The site on this GIY-YIG domain-containing protein poses a mixed chemical problem. Acidic and basic side chains sit next to one another, among leucines and aromatic rings, so a binder must cover nonpolar surface while finding partners for the charges it shields from water. The binder here is an antibody Fv. All structures and binding outcomes are computed, and none is measured.

Target sequence: MEEGWLYIVCNKRNGTLYLGVTSHLQQRIWQHREGLIEGFSKKYGCSRLVWTQHFSNLHDARQREWQMKKWKRAWKIELIEKDNPGWRDLWDDLNR

Starting design: VH: QVQLQESGPGLVKPSQTLSLTCSFSGFSLSTIGMGVGWIRQPSGKGLEWLAYIGYYDVKSYNPSLKSRLTISKDTSKNQVSLKITSVTAADTAVYFCARRRNDYFDYWGQGTLVTVSS VL: DIQMTQSTSSLSASVGDRVTITCRASQRINDNLAWYQQKPGKAVKLLISYASKLQSGVPSRFSGSGSGTDYTLTISSLQQEDFATYFCQQGFGVPYTFGQGTKLEIK

Predicted complex (target, then binder):
């Protein structure tokens, strides 16, 4: 089974949030930062990785994405702030 | 692979500070999404979450105990410590450390018994 | 705080039985529910995460179901090694909270 990553990128603290899923987190976030992914995240400048969750199975990451897309915005913010209250860009930590 | 082990004093007198250490291997607290939490279980009772420490310096405490708890880490030694001040008999329990990942505890230590007795 | 209730504290069963253990949350928890197995002298084991996702290395006779506030753990054909205490835990809100446990005993 292919692993997966659920992630949230934003344009600023408490800004526009984009929820995504990928099998290759570092490459996907690099693409967001370079503006190489067309659509909502590019339109609103969502390139700061502020939260991510690993799954051993990509299918489970997609199922969780579908659930979380229905979440109130406040619940997504609480989720981010549990592990990243400062809304730090996690990009440099992916490159370690 | 992933292993965690608690160490503690065994016996602590009332009003003293209880100090616990979790030594772990097979993961790093420098990895995004990784954390270590403490859970306790009094004899014949349920589990009570105490605290976790996560990526960076993120710390979270059970609000009912927050004024008495301090969690800390030494990432280079793969250790997490918990201190509980002003202990009473109600703090007698088996104390577990466990890896926190995505709001669940996927690997646990065997637990260490701490008895608060005069 | 979100309270987790396991209404049955003890359950007797025989090898081969189908066993169901229930857990209720005091509010909706969006499938943020885990099941744990505890045996004396052994490390606690995570069985199920996200209400229904079987952890690696856990036998397929274990399954989880439910949504909203009501969740269940099912063991489809009980084995000798399954006699243990089972706890649910919500991961939706801080503080994380556990059910009181259900002890599964040999009939």
């Amino acid at each position: 089974m292919e692993e997966g990553w659920l992630y949230i990128v934003c344009n600023k603290r408490n800004g526009t949030l984009y929820l995504g899923v990928t099998s290759h987190l570092q490459q996907r976030i690099w693409q967001h930062r370079e503006g190489l992914i067309e659509g909502f995240s590019k339109k609103y400048g969502c390139s700061r990785l502020v939260w991510t969750q690993h799954f051993s199975n990509l299918h489970d990451a997609r199922q969780r994405e579908w659930q979380m897309k229905k979440w109130k915005r406040a619940w997504k913010i609480e989720l981010i702030e549990k592990d990243n209250p400062g809304w730090r860009d996690l990009w440099d930590d992916l490159n370690r | 692979q992933v292993q965690l082990q608690e160490s503690g004093p065994g016996l602590v007198k009332p009003s003293q500070t209880l100090s616990l250490t979790c030594s772990f291997s097979g993961f790093s607290l420098s990895t995004i999404g990784m954390g270590v939490g403490w859970i306790r279980q009094p004899s014949g009772k349920g589990l009570e979450w105490l605290a976790y420490i996560g990526y960076y310096d993120v710390k979270s405490y059970n609000p009912s105990l927050k004024s008495r708890l301090t969690i800390s880490k030494d990432t280079s030694k793969n250790q997490v410590s918990l201190k509980i001040t002003s202990v009473t008999a109600a703090d007698t329990a088996v104390y577990f450390c466990a890896r926190r990942r995505n709001d669940y505890f996927d690997y646990w230590g065997q637990g260490t018994l701490v008895t608060v007795s005069s | 705080d979100i309270q987790m209730t396991q209404s049955t504290s003890s359950l007797s069963a025989s090898v081969g039985d189908r066993v169901t253990i229930t857990c209720r949350a005091s509010q909706r928890i969006n499938d943020n529910l885990a099941w744990y197995q505890q045996k004396p002298g052994k490390a606690v084991k995570l069985l199920i995460s996200y209400a229904s996702k079987l952890q690696s290395g856990v036998p397929s006779r274990f399954s989880g179901s439910g949504s909203g506030t009501d969740y269940t753990l099912t063991i489809s054909s009980l084995q000798q090694e399954d006699f243990a205490t089972y706890f649910c835990q919500q991961g939706f809100g801080v503080p994380y909270t556990f059910g009181q446990g259900t002890k599964l005993e040999i009939k």

Binder residues are marked HC (heavy chain) or LC (light chain), and unmarked residues belong to the target. Numbering is sequential along each chain. Each step mutates the parent, meaning the best design so far.

## Step 1: CDR-H3

The predicted affinity of HC R100→F + HC D103→N is far lower than the parent's. In the parent, HC R100 forms a salt bridge with D83, and HC D103 forms one with the adjacent K82. Both replacements are neutral, and the variant cannot be placed reliably on the target. Losing this charge pairing is the likely cause, though the two effects cannot be separated. The parent stays.

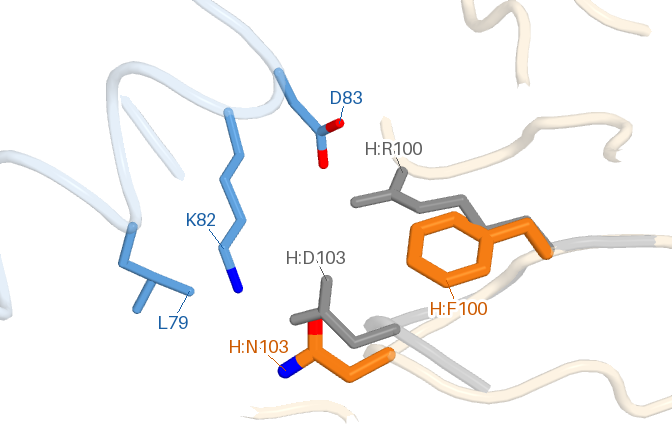
HC R100→F + HC D103→N laid onto the parent's pose near L79, K82 and D83, with old side chains gray, new ones orange and target residues blue. Only one of the repeated predictions is pictured each time, with dashes for its possible hydrogen bonds; the discussion ignores those that don't recur across predictions.

## Step 2: CDR-H2 and CDR-L3

Per the model, HC Y55→G + LC G91→E probably impairs recognition severely. HC Y55 lies against D93 and hydrogen-bonds to it, while the LC G91 backbone bonds to K82. Glycine removes the tyrosine's contacts, and glutamate may crowd the space around K82, but no dependable structure emerges to check this. Neither mutation is kept.

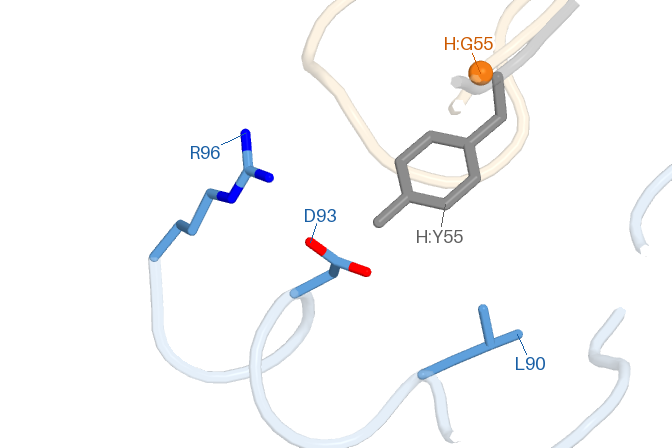
HC Y55→G laid onto the parent's pose beside L90, D93 and R96.

## Step 3: CDR-H2 and CDR-L2

With HC S60→N + LC K53→S, binding is predicted to be better. HC S60 has no stable contact, whereas the longer asparagine just reaches K82. LC K53 gives up a salt bridge with D60 and a hydrogen bond to Q63, leaving a serine that grazes D60. These contacts do not readily explain the gain. The variant becomes the parent.

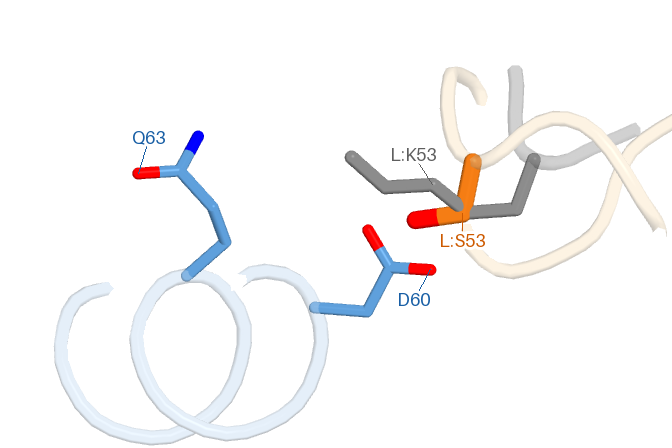
LC K53→S beside D60 and Q63.

## Step 4: CDR-H2 and CDR-L1

Relative to the parent, HC Y52→E + LC N32→D is expected to bind worse. The LC N32 hydrogen bond to R64 becomes a salt bridge, and LC V94 gains contact with K82. However, HC Y52, which only brushes K82 and D83, gives way to a carboxylate close to D83. That repulsion plausibly outweighs the gains, and the parent stays.

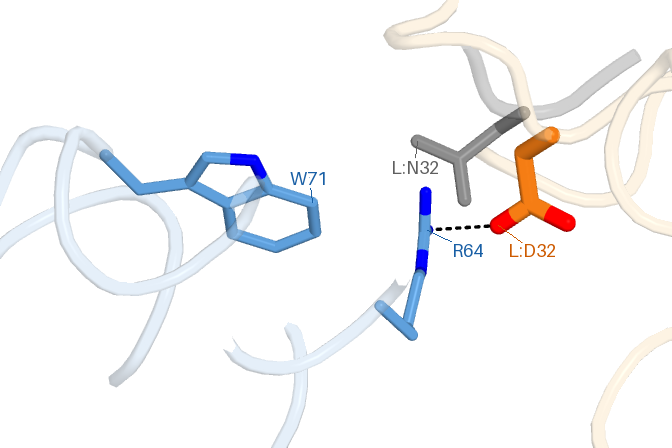
LC N32→D near R64 and W71.

## Step 5: CDR-L1 and CDR-L2

In predicted binding, LC N32→V + LC S53→D falls far short of the parent. Valine cannot keep the LC N32 hydrogen bond to R64, and aspartate would put a negative charge near D60. Both explanations are tentative because the variant's placement is uncertain. The pair is dropped.

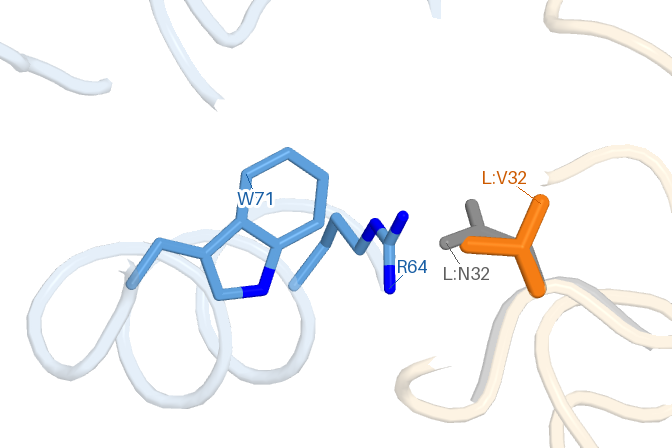
LC N32→V laid onto the parent's pose near R64 and W71.

## Step 6: CDR-H2 and CDR-H3

For HC V58→L + HC R100→Q, the computed verdict is a greatly impaired binder. HC V58 rests against D83 and P85, and leucine keeps its nonpolar character while adding bulk. Glutamine removes the charge that pairs with D83, making it the likelier cause, although no reliable complex is obtained. The parent is unchanged.

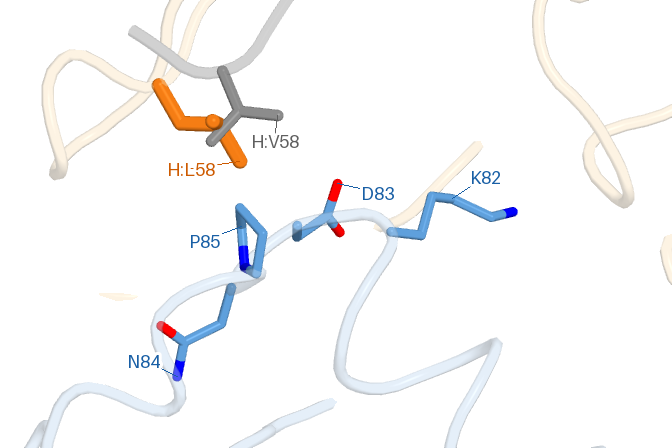
HC V58→L beside K82, D83, N84 and P85.

## Step 7: CDR-H2 and CDR-L1

The modelled affinity of HC Y56→S + LC D31→N is higher than the parent's. HC Y56 covers R88 and L90 and hydrogen-bonds to D93, while serine only skims D83 and R88. LC D31 sits against Q67, while asparagine lightly touches R64 and Q67. Elsewhere, HC N60 gains a hydrogen bond to the K82 backbone and LC F92 loses contact with W75. Both mutated positions touch less, so the gain may reflect a reseating of the loops. Both mutations carry forward.

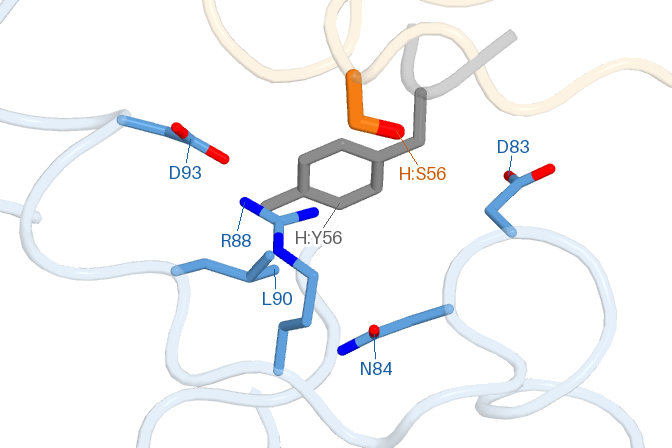
HC Y56→S among D83, N84, R88, L90 and D93.

## Step 8: CDR-H1 and CDR-L1

Per the model, HC I32→F + LC N31→G probably enhances recognition. Phenylalanine keeps the isoleucine's contacts with W5, T52, L90 and L94 and adds D93, suggesting that its ring fills this largely hydrophobic patch more fully. Glycine retains only a faint contact with R64. LC F92 now meets W71, while LC N32 loses its bond to R64. The pair, whose contributions cannot be separated, defines the new parent.

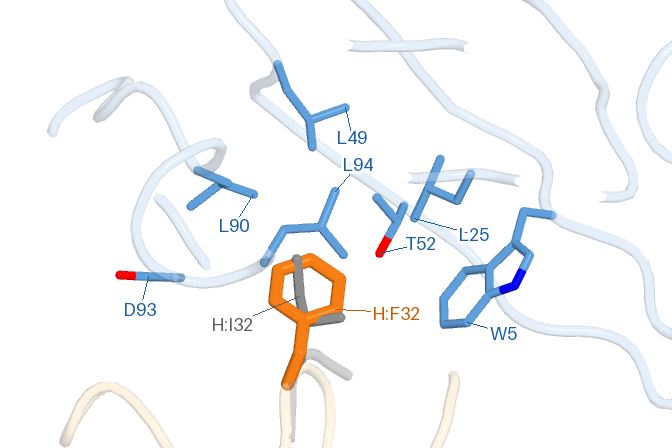
HC I32→F with W5, L25, L49, T52, L90, D93 and L94.

## Step 9: CDR-L2 and CDR-L3

With LC Y50→P + LC G91→I, binding is expected to be much poorer. Proline still touches F55 and R64 but loses the tyrosine's hydrogen bond and packing with Q53. Isoleucine preserves the backbone bond to K82. Although LC N32 regains R64, the bonds from HC N60 to K82 and LC S53 to D60 disappear, as does LC F92 contact with W71. This suggests a wider shift in fit, and the parent stays.

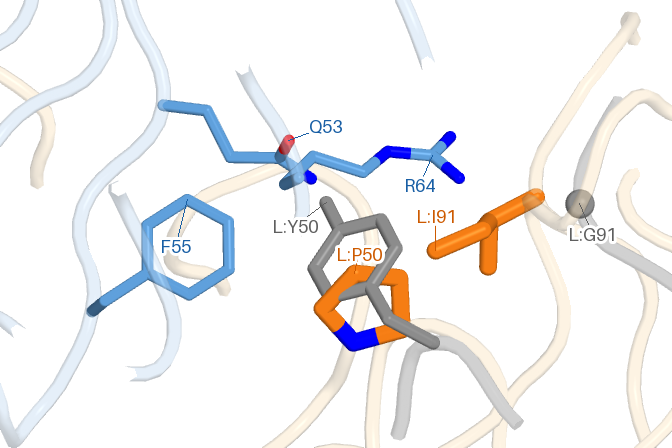
LC Y50→P + LC G91→I with Q53, F55 and R64.

## Step 10: CDR-H1 and CDR-L1

Relative to the parent, HC F32→L + LC N30→D is predicted to bind worse. Leucine holds L90, D93 and L94 but no longer reaches W5 or T52. Aspartate keeps the backbone bond to R64 and adds a hydrogen bond to W71, but loses W75. The reduced packing may outweigh the gains, which include HC V58 against P85 and LC N32 bonding to R64. Neither mutation is kept.

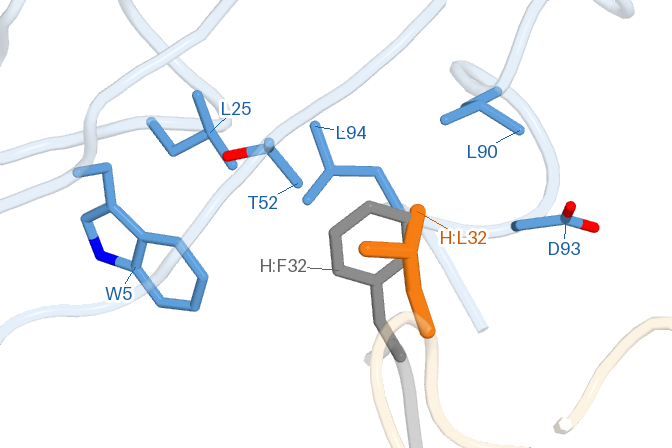
HC F32→L with W5, L25, T52, L90, D93 and L94.

## Step 11: CDR-H2 and CDR-L1

For HC V58→A + LC G31→D, the modelled verdict is a much weaker binder. Alanine gives up most of the valine's contact with D83. Aspartate hydrogen-bonds to Q67 and LC N32 bonds to R64, but LC F92 leaves W71. Lost packing or lost glycine flexibility could contribute, though the contacts hardly explain so large a drop. The parent stands.

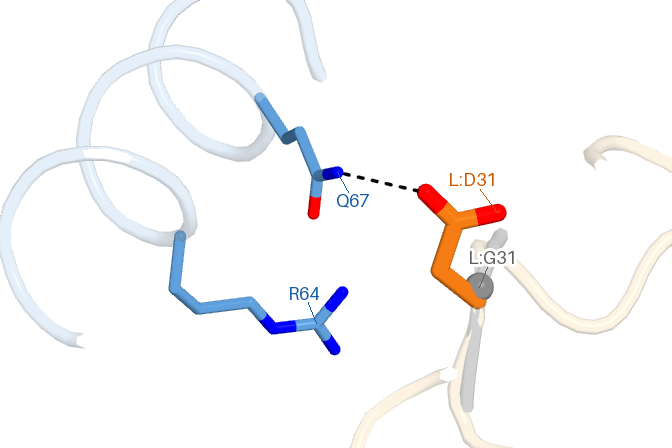
LC G31→D near R64 and Q67.

## Step 12: CDR-H1 and CDR-H2

The computed affinity of HC F32→I + HC S56→L is lower than the parent's. Isoleucine loses W5 and D93, while leucine, bulkier than serine, settles against N84 and L90. HC Y52 and HC V58 gain contacts, but HC Y55 loses D93, LC Y50 stops packing against Q53, and HC R100 approaches the like-charged K82. The new packing seems to come at the expense of established contacts. The pair is dropped.

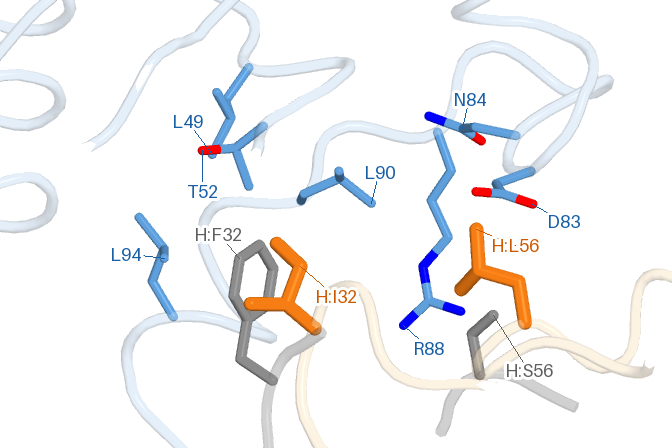
HC F32→I + HC S56→L with T52, D83, N84, R88, L90 and L94.

## Step 13: CDR-H2 and CDR-L2

Per the model, HC Y55→Q + LC Y50→E probably weakens recognition greatly. Glutamine abandons D93 for a hydrogen bond to R88. Glutamate still bonds to Q53 and forms a salt bridge with R64, but lacks the ring's packing against Q53 and F55. HC N60 also loses its K82 bond, while LC N32 regains R64. New polar contacts apparently cannot replace the two aromatic rings, and the parent stays.

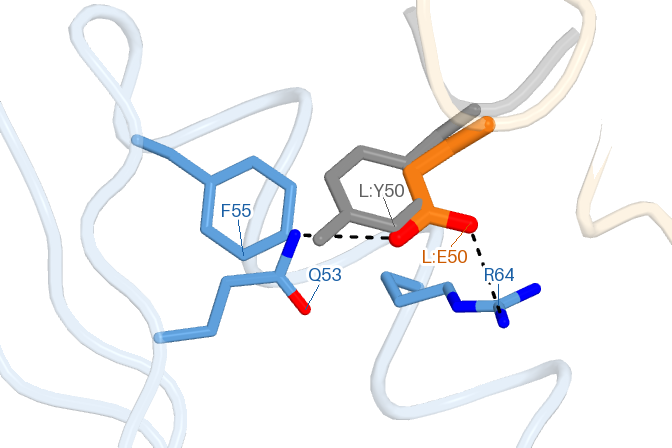
LC Y50→E beside Q53, F55 and R64.

## Step 14: CDR-H1 and CDR-H3

With HC S30→Y + HC R100→D, binding is predicted to be far poorer. HC S30 only grazes R96, and the tyrosine's effect is unclear without a trustworthy complex. Aspartate reverses the charge facing D83, probably turning attraction into repulsion. Neither mutation carries forward.

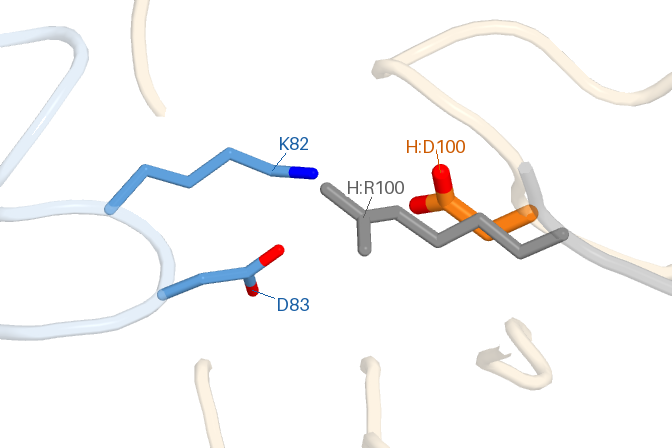
HC R100→D near K82 and D83.

## Step 15: CDR-H2 and CDR-H3

Relative to the parent, HC Y55→H + HC R100→H is expected to bind worse. HC H55 still lies against D93 but lacks the tyrosine's hydrogen bond. HC H100, shorter than arginine and mostly neutral, loses the D83 salt bridge and makes no lasting contact. HC F32 also loses L90, and LC F92 loses W71. Weaker engagement of both target aspartates may explain the decline. The parent is retained.

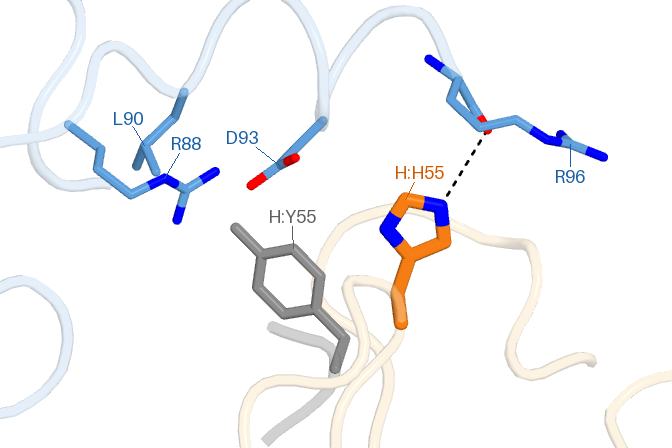
HC Y55→H with R88, L90, D93 and R96.

## Step 16: CDR-H2 and CDR-H3

In modelled binding, HC Y52→W + HC D103→Y greatly underperforms the parent. There, HC Y52 hydrogen-bonds to D83 and HC D103 pairs with K82. The mutations remove the hydroxyl and the negative charge while adding bulk, which plausibly explains why no convincing bound arrangement emerges. The parent stays.

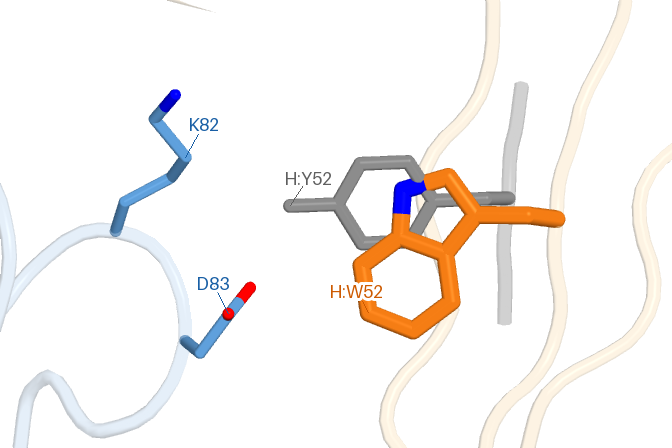
HC Y52→W near K82 and D83.

## The resulting design

The best design comes from step 8 and is predicted to bind far better than the start, with a confidently modelled interface. It carries HC I32→F + HC Y56→S + HC S60→N + LC D31→G + LC K53→S.

Final design: VH: QVQLQESGPGLVKPSQTLSLTCSFSGFSLSTFGMGVGWIRQPSGKGLEWLAYIGYSDVKNYNPSLKSRLTISKDTSKNQVSLKITSVTAADTAVYFCARRRNDYFDYWGQGTLVTVSS VL: DIQMTQSTSSLSASVGDRVTITCRASQRINGNLAWYQQKPGKAVKLLISYASSLQSGVPSRFSGSGSGTDYTLTISSLQQEDFATYFCQQGFGVPYTFGQGTKLEIK

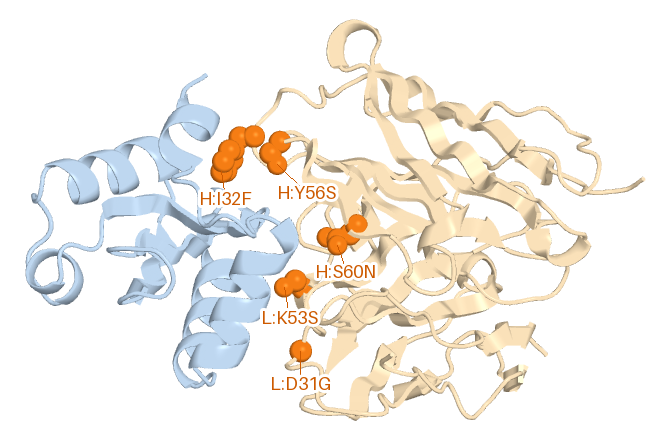
The whole final complex, with the target pale blue, the binder pale orange and side chains that differ from the start as orange spheres.

## What the target wants

The predictions favor complementary charges at K82 and D83, supplied by HC D103 and HC R100. Around this pair, HC Y52, HC N60 and the backbones of LC G91 and LC F92 add hydrogen bonds, and HC V58 adds packing. They also favor aromatic rings: HC F32 on the patch formed by W5, L90 and L94, HC Y55 on D93, and LC Y50 across Q53, F55 and R64. Small residues suit HC 56, LC 31 and LC 53.

Because mutations come in pairs, each positional preference is an inference. The predictions argue against neutralizing or reversing the two CDR-H3 charges, placing acids beside D83 or D60, enlarging LC G91, and trading aromatic packing for extra polar contacts.